Mutations in a minibinder against a Gemmiger head-tail connector protein

The target was a head-tail connector protein from Gemmiger, possibly a single domain of it.

Target sequence: MKLLEVDTATAASYCNVPDYDTDGIKVLETIVMPAAKARLESYTGMKAEALNEYEDVTVAYLALCSFLYDNRSMVVENDKENAVLDAFLAAYCVNLVPGAGDA

Starting 90-residue minibinder: SEELLKEIEELLKKARELVREAFELVKKAEESEKKRMVEFLAVKVRGLSNALAEIAGDDDKEFVKQIKRSLENSIKNLEKAIKELKEEMQ

Computed backbone of the complex, before any changes:
């Protein structure tokens, strides 16, 4: 399954958001899924269309959605949130960010 | 505190072992929804483990504990998913 093929119903299934939870579905579709894609683009330096060629990115995307959904009411400073998300994504060995501090 | 850091270290060790078991099981399993669920949860647990390790010494202990709780819950879910996949494979 490719990254851009993940619809809201698929993401909801992995995030344990039942169909009748209309507020949860709205949060997932309008906040969580776009935020996860944006973070992946920022982390890798690649647009979602390019990431779509790497099917193992899809599992990372779904895992990130699940994490963001579980912690959707977390109140943290932006720097701490970014460090958490970057550490979360580091496990997927996507080293495609041009000129980033890779040392 | 020192006690929190010790709890985190034990949790990370448990998570690492569970993830290894999960991926070994995924290698053996035929394609199924339960196999995909184990793979997804293993990836999530590994990501949460990396995140928790990164912030374990942070001064904001409530933030650290929130991520620790998230990992604990994900480990329980992964354990359940592994059990269900093993039953399917019998």
């Amino acid at each position: 399954m490719k990254l851009l093929e993940v619809d809201t119903a698929t993401a909801a299934s992995y995030c344990n958001v039942p169909d009748y939870d209309t507020d949860g579905i709205k949060v997932l579709e309008t906040i969580v899924m776009p935020a996860a894609k944006a973070r992946l683009e920022s982390y890798t330096g690649m647009k979602a269309e390019a990431l779509n060629e790497y099917e193992d990115v899809t599992v990372a995307y779904l895992a990130l959605c699940s994490f963001l959904y579980d912690n959707r009411s977390m109140v943290v400073e932006n720097d701490k949130e970014n460090a958490v998300l970057d550490a979360f994504l580091a496990a997927y060995c996507v080293n495609l960010v041009p000129g980033a501090g890779d040392a | 505190s020192e006690e929190l850091l010790k709890e985190i270290e034990e949790l990370l060790k448990k998570a690492r072992e569970l993830v290894r078991e999960a991926f070994e099981l995924v290698k053996k399993a035929e394609e199924s929804e339960k196999k995909r669920m184990v793979e997804f949860l293993a990836v999530k647990v590994r990501g949460l483990s990396n995140a928790l390790a990164e912030i374990a010494g942070d001064d904001d202990k409530e933030f650290v504990k929130q991520i620790k709780r998230s990992l604990e819950n994900s480990i329980k879910n992964l354990e359940k998913a592994i059990k269900e996949l093993k039953e399917e494979m019998q």

The target site was mostly helical, with a nonpolar surface including Val59, Phe67, Val84, Ala87, Phe88 and Ala91, and polar groups from Ser66, Asp70, Asn71 and Lys80. The binder met it with helices 2 and 3 and the loop between them. All structures and outcomes here were computed rather than measured, and real binding may differ.

1. Under A51M, E54Y and D58P, predicted affinity went down relative to the starting design, which remained the current lead. Binder Met51 reached beyond target Val84 to Phe67, Leu85 and Phe88, and binder Tyr54 stayed against target Ala87. Proline removed binder Asp58's salt bridge to target Lys80. Either that loss or crowding by methionine could have outweighed the added packing.

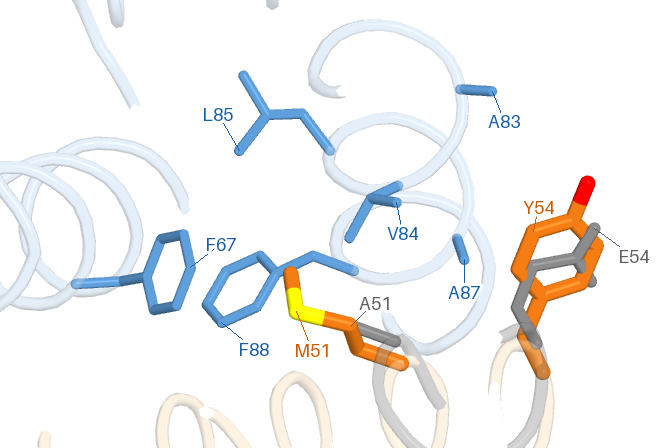
A51M and E54Y, with old side chains gray, new ones orange and target residues, including Phe67, Val84 and Ala87, blue. Here and below, any dashes link polar atoms that lie close in one sampled model; the discussion ignores those that don't recur across predictions.

2. When introduced into the binder, N50I, D60Y and Q66M greatly impaired predicted binding. The original residues had respectively touched target Ala87, paired with Lys80 and hydrogen-bonded to Asn71. The mutant could not be placed reliably, so the cost of losing those polar groups remained uncertain.

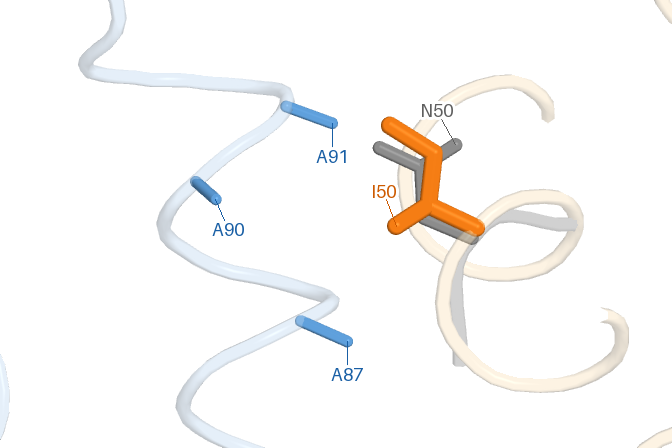
N50I beside target Ala87, Ala90 and Ala91.

3. I read L48Y as a loss for predicted binding. Like leucine, tyrosine on helix 2 lay against target Phe67 and Phe88, and it added hydrogen bonds to Asp70 and Asn71. However, binder Ile67 lost target Phe67, suggesting that the larger ring disturbed neighboring packing.

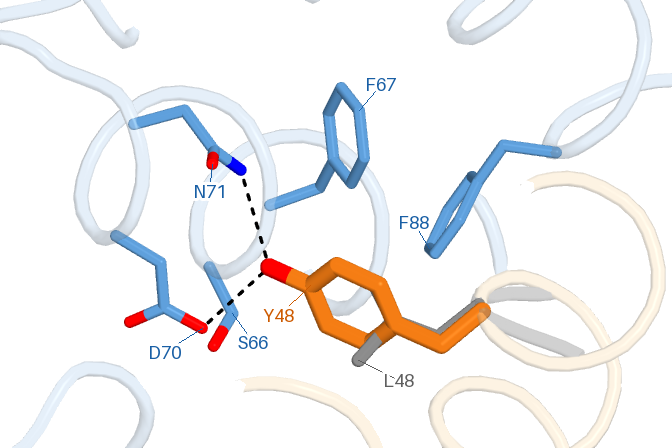
L48Y among target Phe67, Asp70, Asn71 and Phe88.

4. For F40E, N50K and I55E, the predicted direction of binding was sharply downward, and no dependable complex emerged. Binder Phe40 had nestled among target Tyr14, Leu62, Ala63 and Ser66, while binder Asn50 and Ile55 had met target Ala87 and Val84. Charges along helix 2 probably suited this largely nonpolar surface poorly.

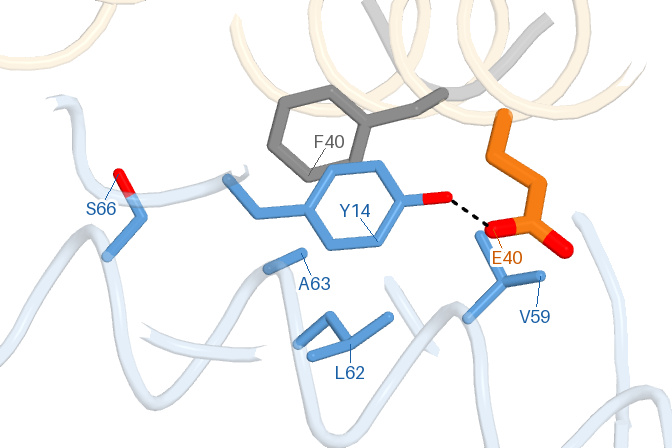
F40E near target Tyr14, Leu62, Ala63 and Ser66.

5. Under G47V, L48W and N50V, modelled affinity fell steeply. Binder Val47 pressed against target Phe88, which glycine had only grazed, and binder Trp48 added target Val84. Yet binder positions 43, 46, 50 and 54 all lost contacts, as though the extra bulk had lifted helix 2 away.

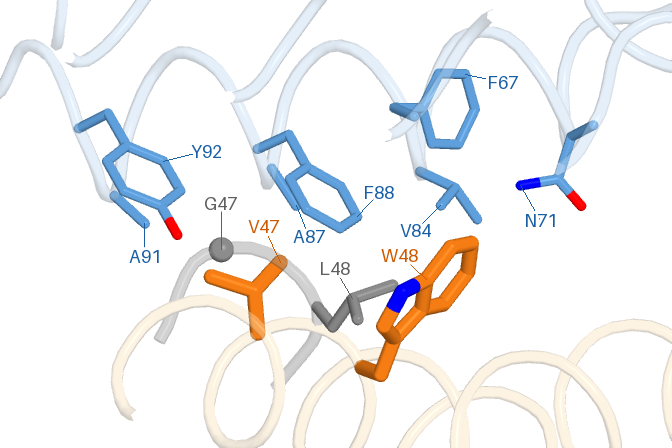
L48W and G47V near target Phe67, Val84 and Phe88.

6. Introducing E54Q had essentially no effect on predicted binding, and it was not kept. Glutamine touched target Ala87 as glutamate had, so the charge at this helix 2 position seemed dispensable. Packing lost elsewhere, against target Lys80, Ala91 and Tyr92, carried no evident cost.

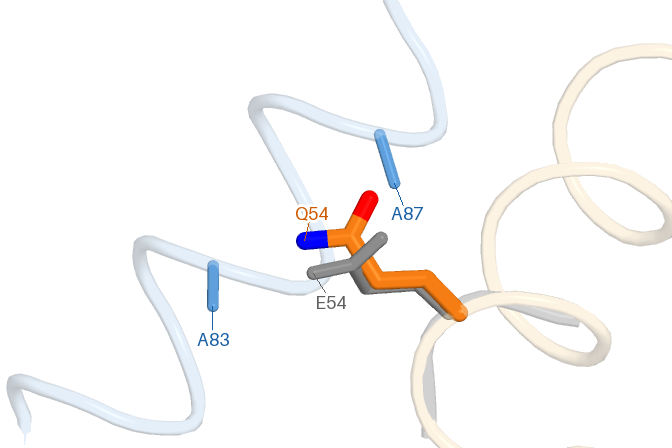
E54Q beside target Ala83 and Ala87.

7. L48A came out as a gain for predicted binding, and this mutant became the current lead. Alanine kept the contact with target Phe67 but gave up Phe88. Contacts alone did not explain the gain, but alongside the tyrosine and tryptophan mutants, it suggested that a small residue let helix 2 sit more comfortably.

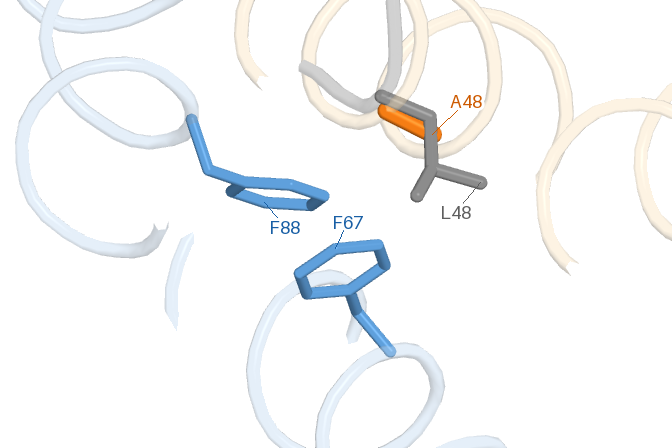
L48A beside target Phe67 and Phe88.

8. For E39L and Q66H, the computed direction of binding was upward, and both joined the current lead. Binder Glu39 on helix 2 had lacked a stable partner, whereas leucine found a nonpolar match in target Val59. On helix 3, histidine kept glutamine's hydrogen bond to target Asn71, dropped that to Ser73, and rested against Asn71 and Met74. Either mutation might have supplied the gain, which came although binder Asp60 lost its salt bridge to target Lys80.

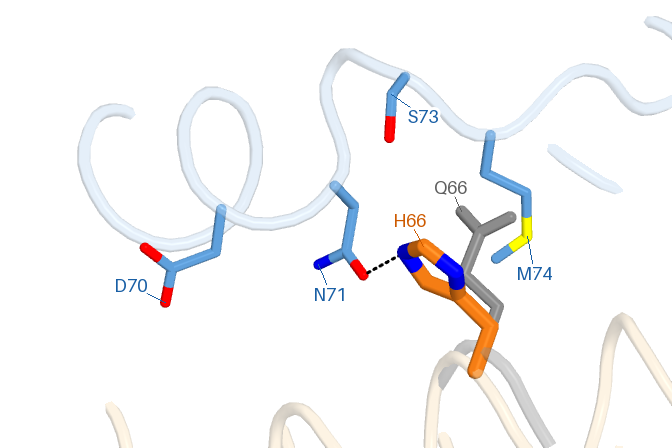
Q66H near target Asn71, Ser73 and Met74.

9. Under G47L and D58W, expected affinity dropped sharply. Binder Leu47 engaged target Phe88, Ala91 and Tyr92, where glycine had made little contact. Binder Trp58 lay against target Lys80 and Ala83 without aspartate's salt bridge, although binder Asp60 regained its own. The new contacts at binder position 47 may have reflected crowding.

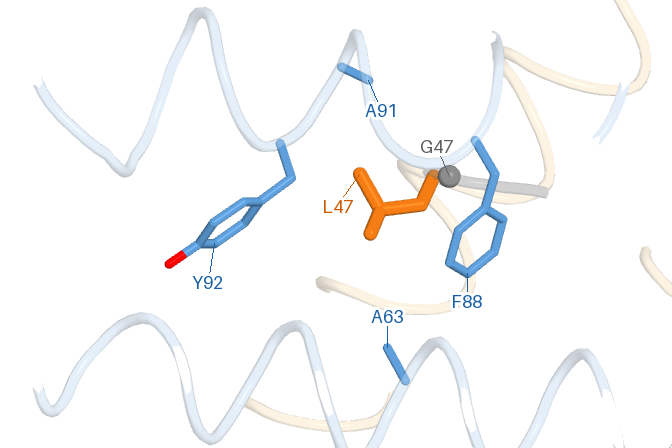
G47L near target Phe88, Ala91 and Tyr92.

10. When introduced into the current lead, H66G impaired modelled binding. Glycine lost the hydrogen bond to target Asn71 and the packing against Met74, while binder Phe63 and Ile67 lost target Val76 and Met74, respectively. Histidine apparently helped seat helix 3, which flexible glycine may also have destabilized.

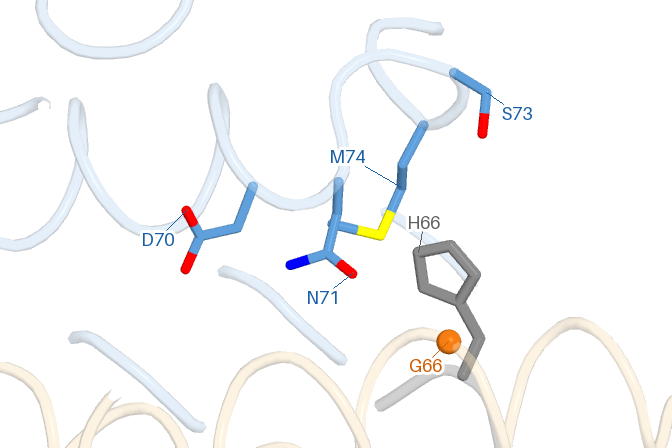
H66G near target Asn71 and Met74.

11. I read R46Q as neutral for predicted binding, and it was not carried forward. Glutamine on helix 2 stayed against target Ala91 but lacked arginine's hydrogen bond to that residue's backbone. Neither the bond nor the positive charge appeared essential.

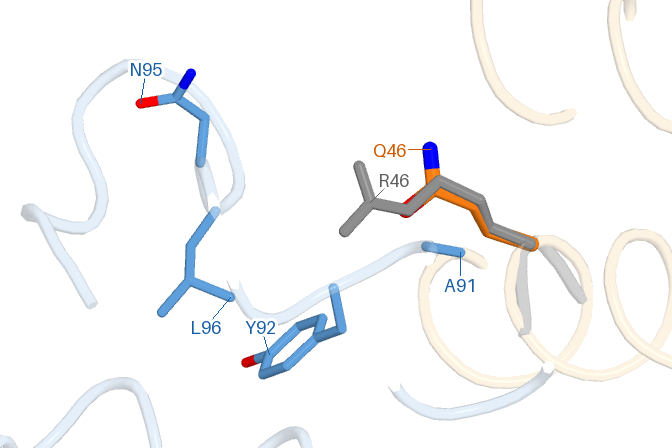
R46Q beside target Ala91 and Tyr92.

12. For F40M, K44Q and R46N, predicted binding moved steeply downward. Binder Met40 kept the ring's partners except target Ser66, and binder Asn46 only brushed target Ala91. Binder Gln44 still hydrogen-bonded to target Ser66 but lost lysine's salt bridge to Asp70, a plausible cause that could not be separated from the other helix 2 changes.

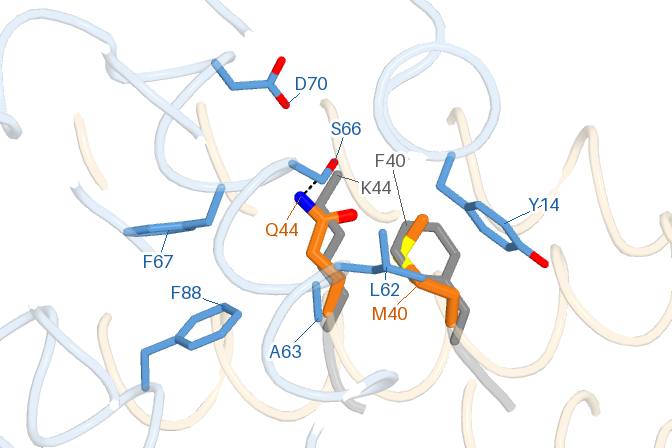
K44Q and F40M near target Tyr14, Ser66 and Asp70.

13. Under L39G, computed affinity went down. The contact with target Val59 vanished, and binder Val43 and Lys44 both lost target Ala63. Leucine probably contributed through hydrophobic packing, greater helix stability than glycine offers, or both.

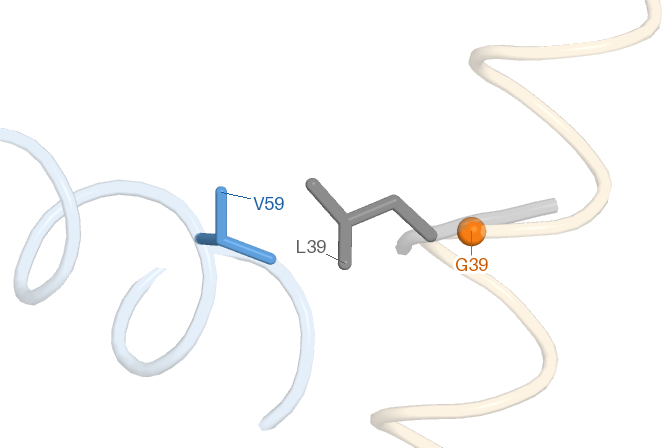
L39G beside target Val59.

14. Introduced together, R36W and K44Q severely impaired predicted binding. Binder Arg36 on helix 2 had hardly reached target Tyr14, whereas tryptophan hydrogen-bonded to it and touched Val59. Binder Gln44 retained only the hydrogen bond to target Ser66. The missing salt bridge to target Asp70 was again a suspect, though again not isolated.

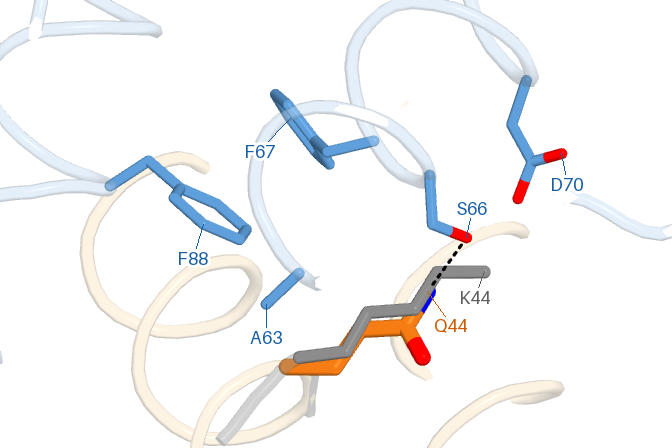
K44Q near target Ala63, Ser66 and Asp70.

15. N50F with A51M amounted to a large loss for modelled binding. Binder Phe50 added target Ala90 but gave up asparagine's hydrogen bond to the Ala87 backbone. Binder Met51 extended from target Val84 to Phe67 and Phe88, while binder Ala48 and Ile55 lost their packing. This stretch of helix 2 seemed short of room.

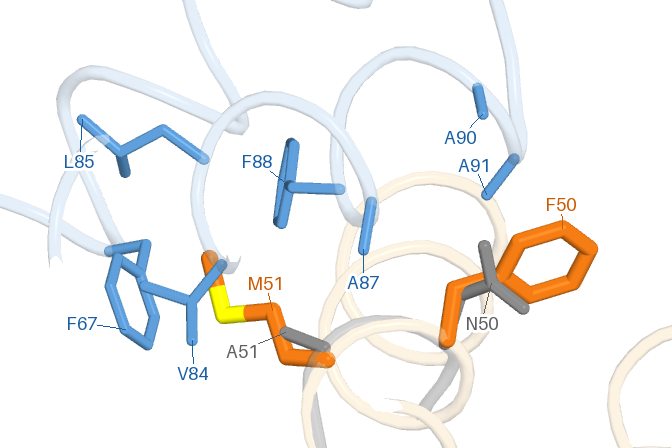
A51M and N50F near target Phe67, Val84, Ala87 and Phe88.

16. For R46M, F63W and S70N, the predicted direction of binding was upward, and all three entered the current lead. Binder Met46 traded arginine's hydrogen bond for nonpolar contact spanning target Ala91 and Tyr92. On helix 3, binder Trp63 met target Met74, Val76, Lys80 and Val84 as phenylalanine had, perhaps covering them more fully. Binder Asn70 hydrogen-bonded to target Asp70, whereas serine had bonded to Asn71. No single mutation could be credited.

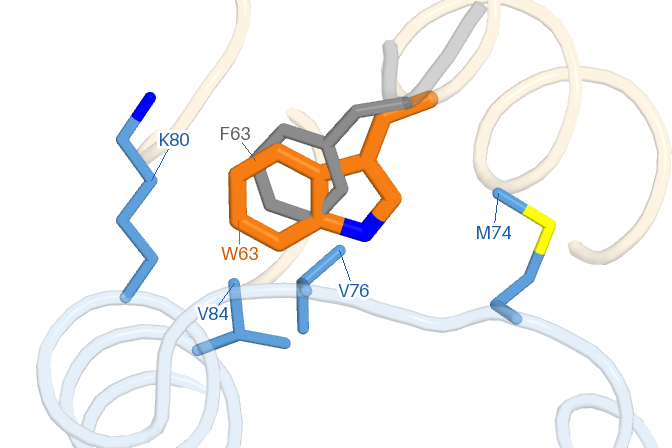
F63W among target Met74, Val76, Lys80 and Val84.

17. Under G47W, I55F and H66Y, predicted affinity fell greatly, leaving no trustworthy binding geometry. Binder Gly47 had skimmed target Phe88 and Ala91, binder Ile55 had grazed target Val84, and binder His66 had hydrogen-bonded to target Asn71. Tryptophan plausibly could not fit in glycine's place, though the other rings may have contributed.

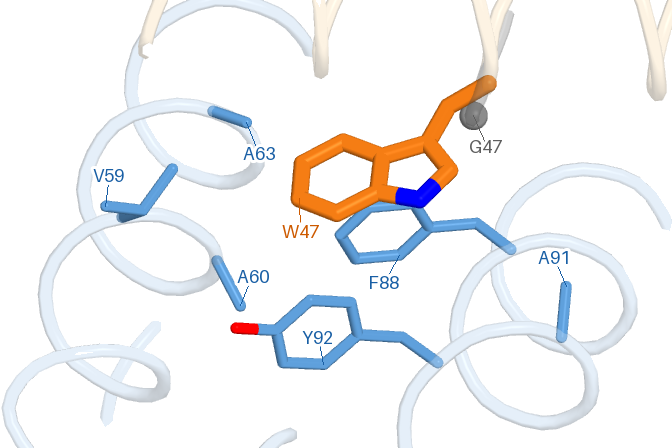
G47W near target Ala63, Phe88, Ala91 and Tyr92.

18. When introduced into the current lead, M46I, G47R and I55L strongly impaired expected binding. The mutant's placement was too uncertain to show whether binder position 46 still met target Ala91 and Tyr92. A long, charged arginine facing target Phe88 and Ala91 was a likely, but unproven, mismatch.

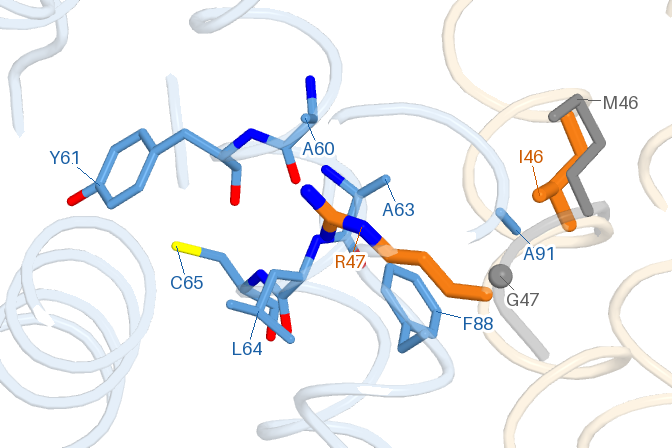
G47R and M46I laid onto the earlier design's pose, near target Ala63, Phe88 and Ala91.

The best design was mutant 16, carrying E39L, R46M, L48A, F63W, Q66H and S70N. It was predicted to bind far better than the starting design, with a confidently modelled interface.

Final sequence: SEELLKEIEELLKKARELVREAFELVKKAEESEKKRMVLFLAVKVMGASNALAEIAGDDDKEWVKHIKRNLENSIKNLEKAIKELKEEMQ

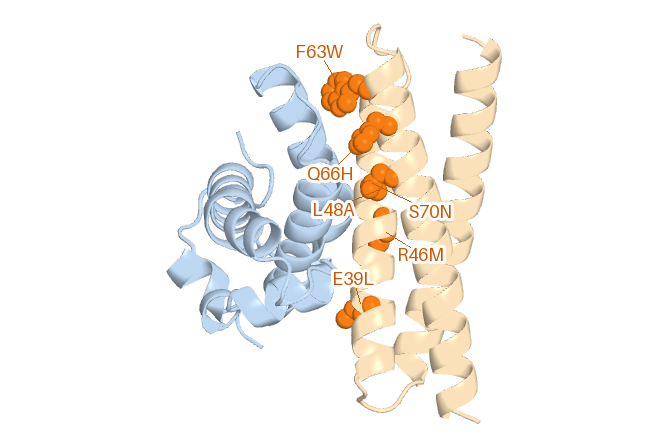
The whole final complex, with the target pale blue, the binder pale orange and side chains that differ from the start as orange spheres.

Overall, the predictions favored a close-fitting binder helix 2 with nonpolar side chains at Leu39, Phe40, Val43 and Met46, covering target Tyr14, Val59, Leu62, Ala63, Ala91 and Tyr92. They favored small residues at binder positions 47, 48 and 51, near target Phe67 and Phe88, although only position 48 was tested alone. On helix 3, the favored arrangement put aromatic Trp63 against target Met74 and Val76, and aliphatic binder Ile67 against target Phe67.

The favored polar contacts joined binder Lys44 to target Ser66 and Asp70, binder Asn50 to the target Ala87 backbone, binder Asp58 to target Lys80, binder His66 to target Asn71, and binder Asn70 to target Asp70. Binder positions 46 and 54 tolerated glutamine. The predictions disfavored glycine at binder positions 39 and 66 and a large ring at 48. Combined mutants also argued against enlarging binder Gly47 or Ala51, neutralizing Lys44, or adding charges at 40, 50 and 55.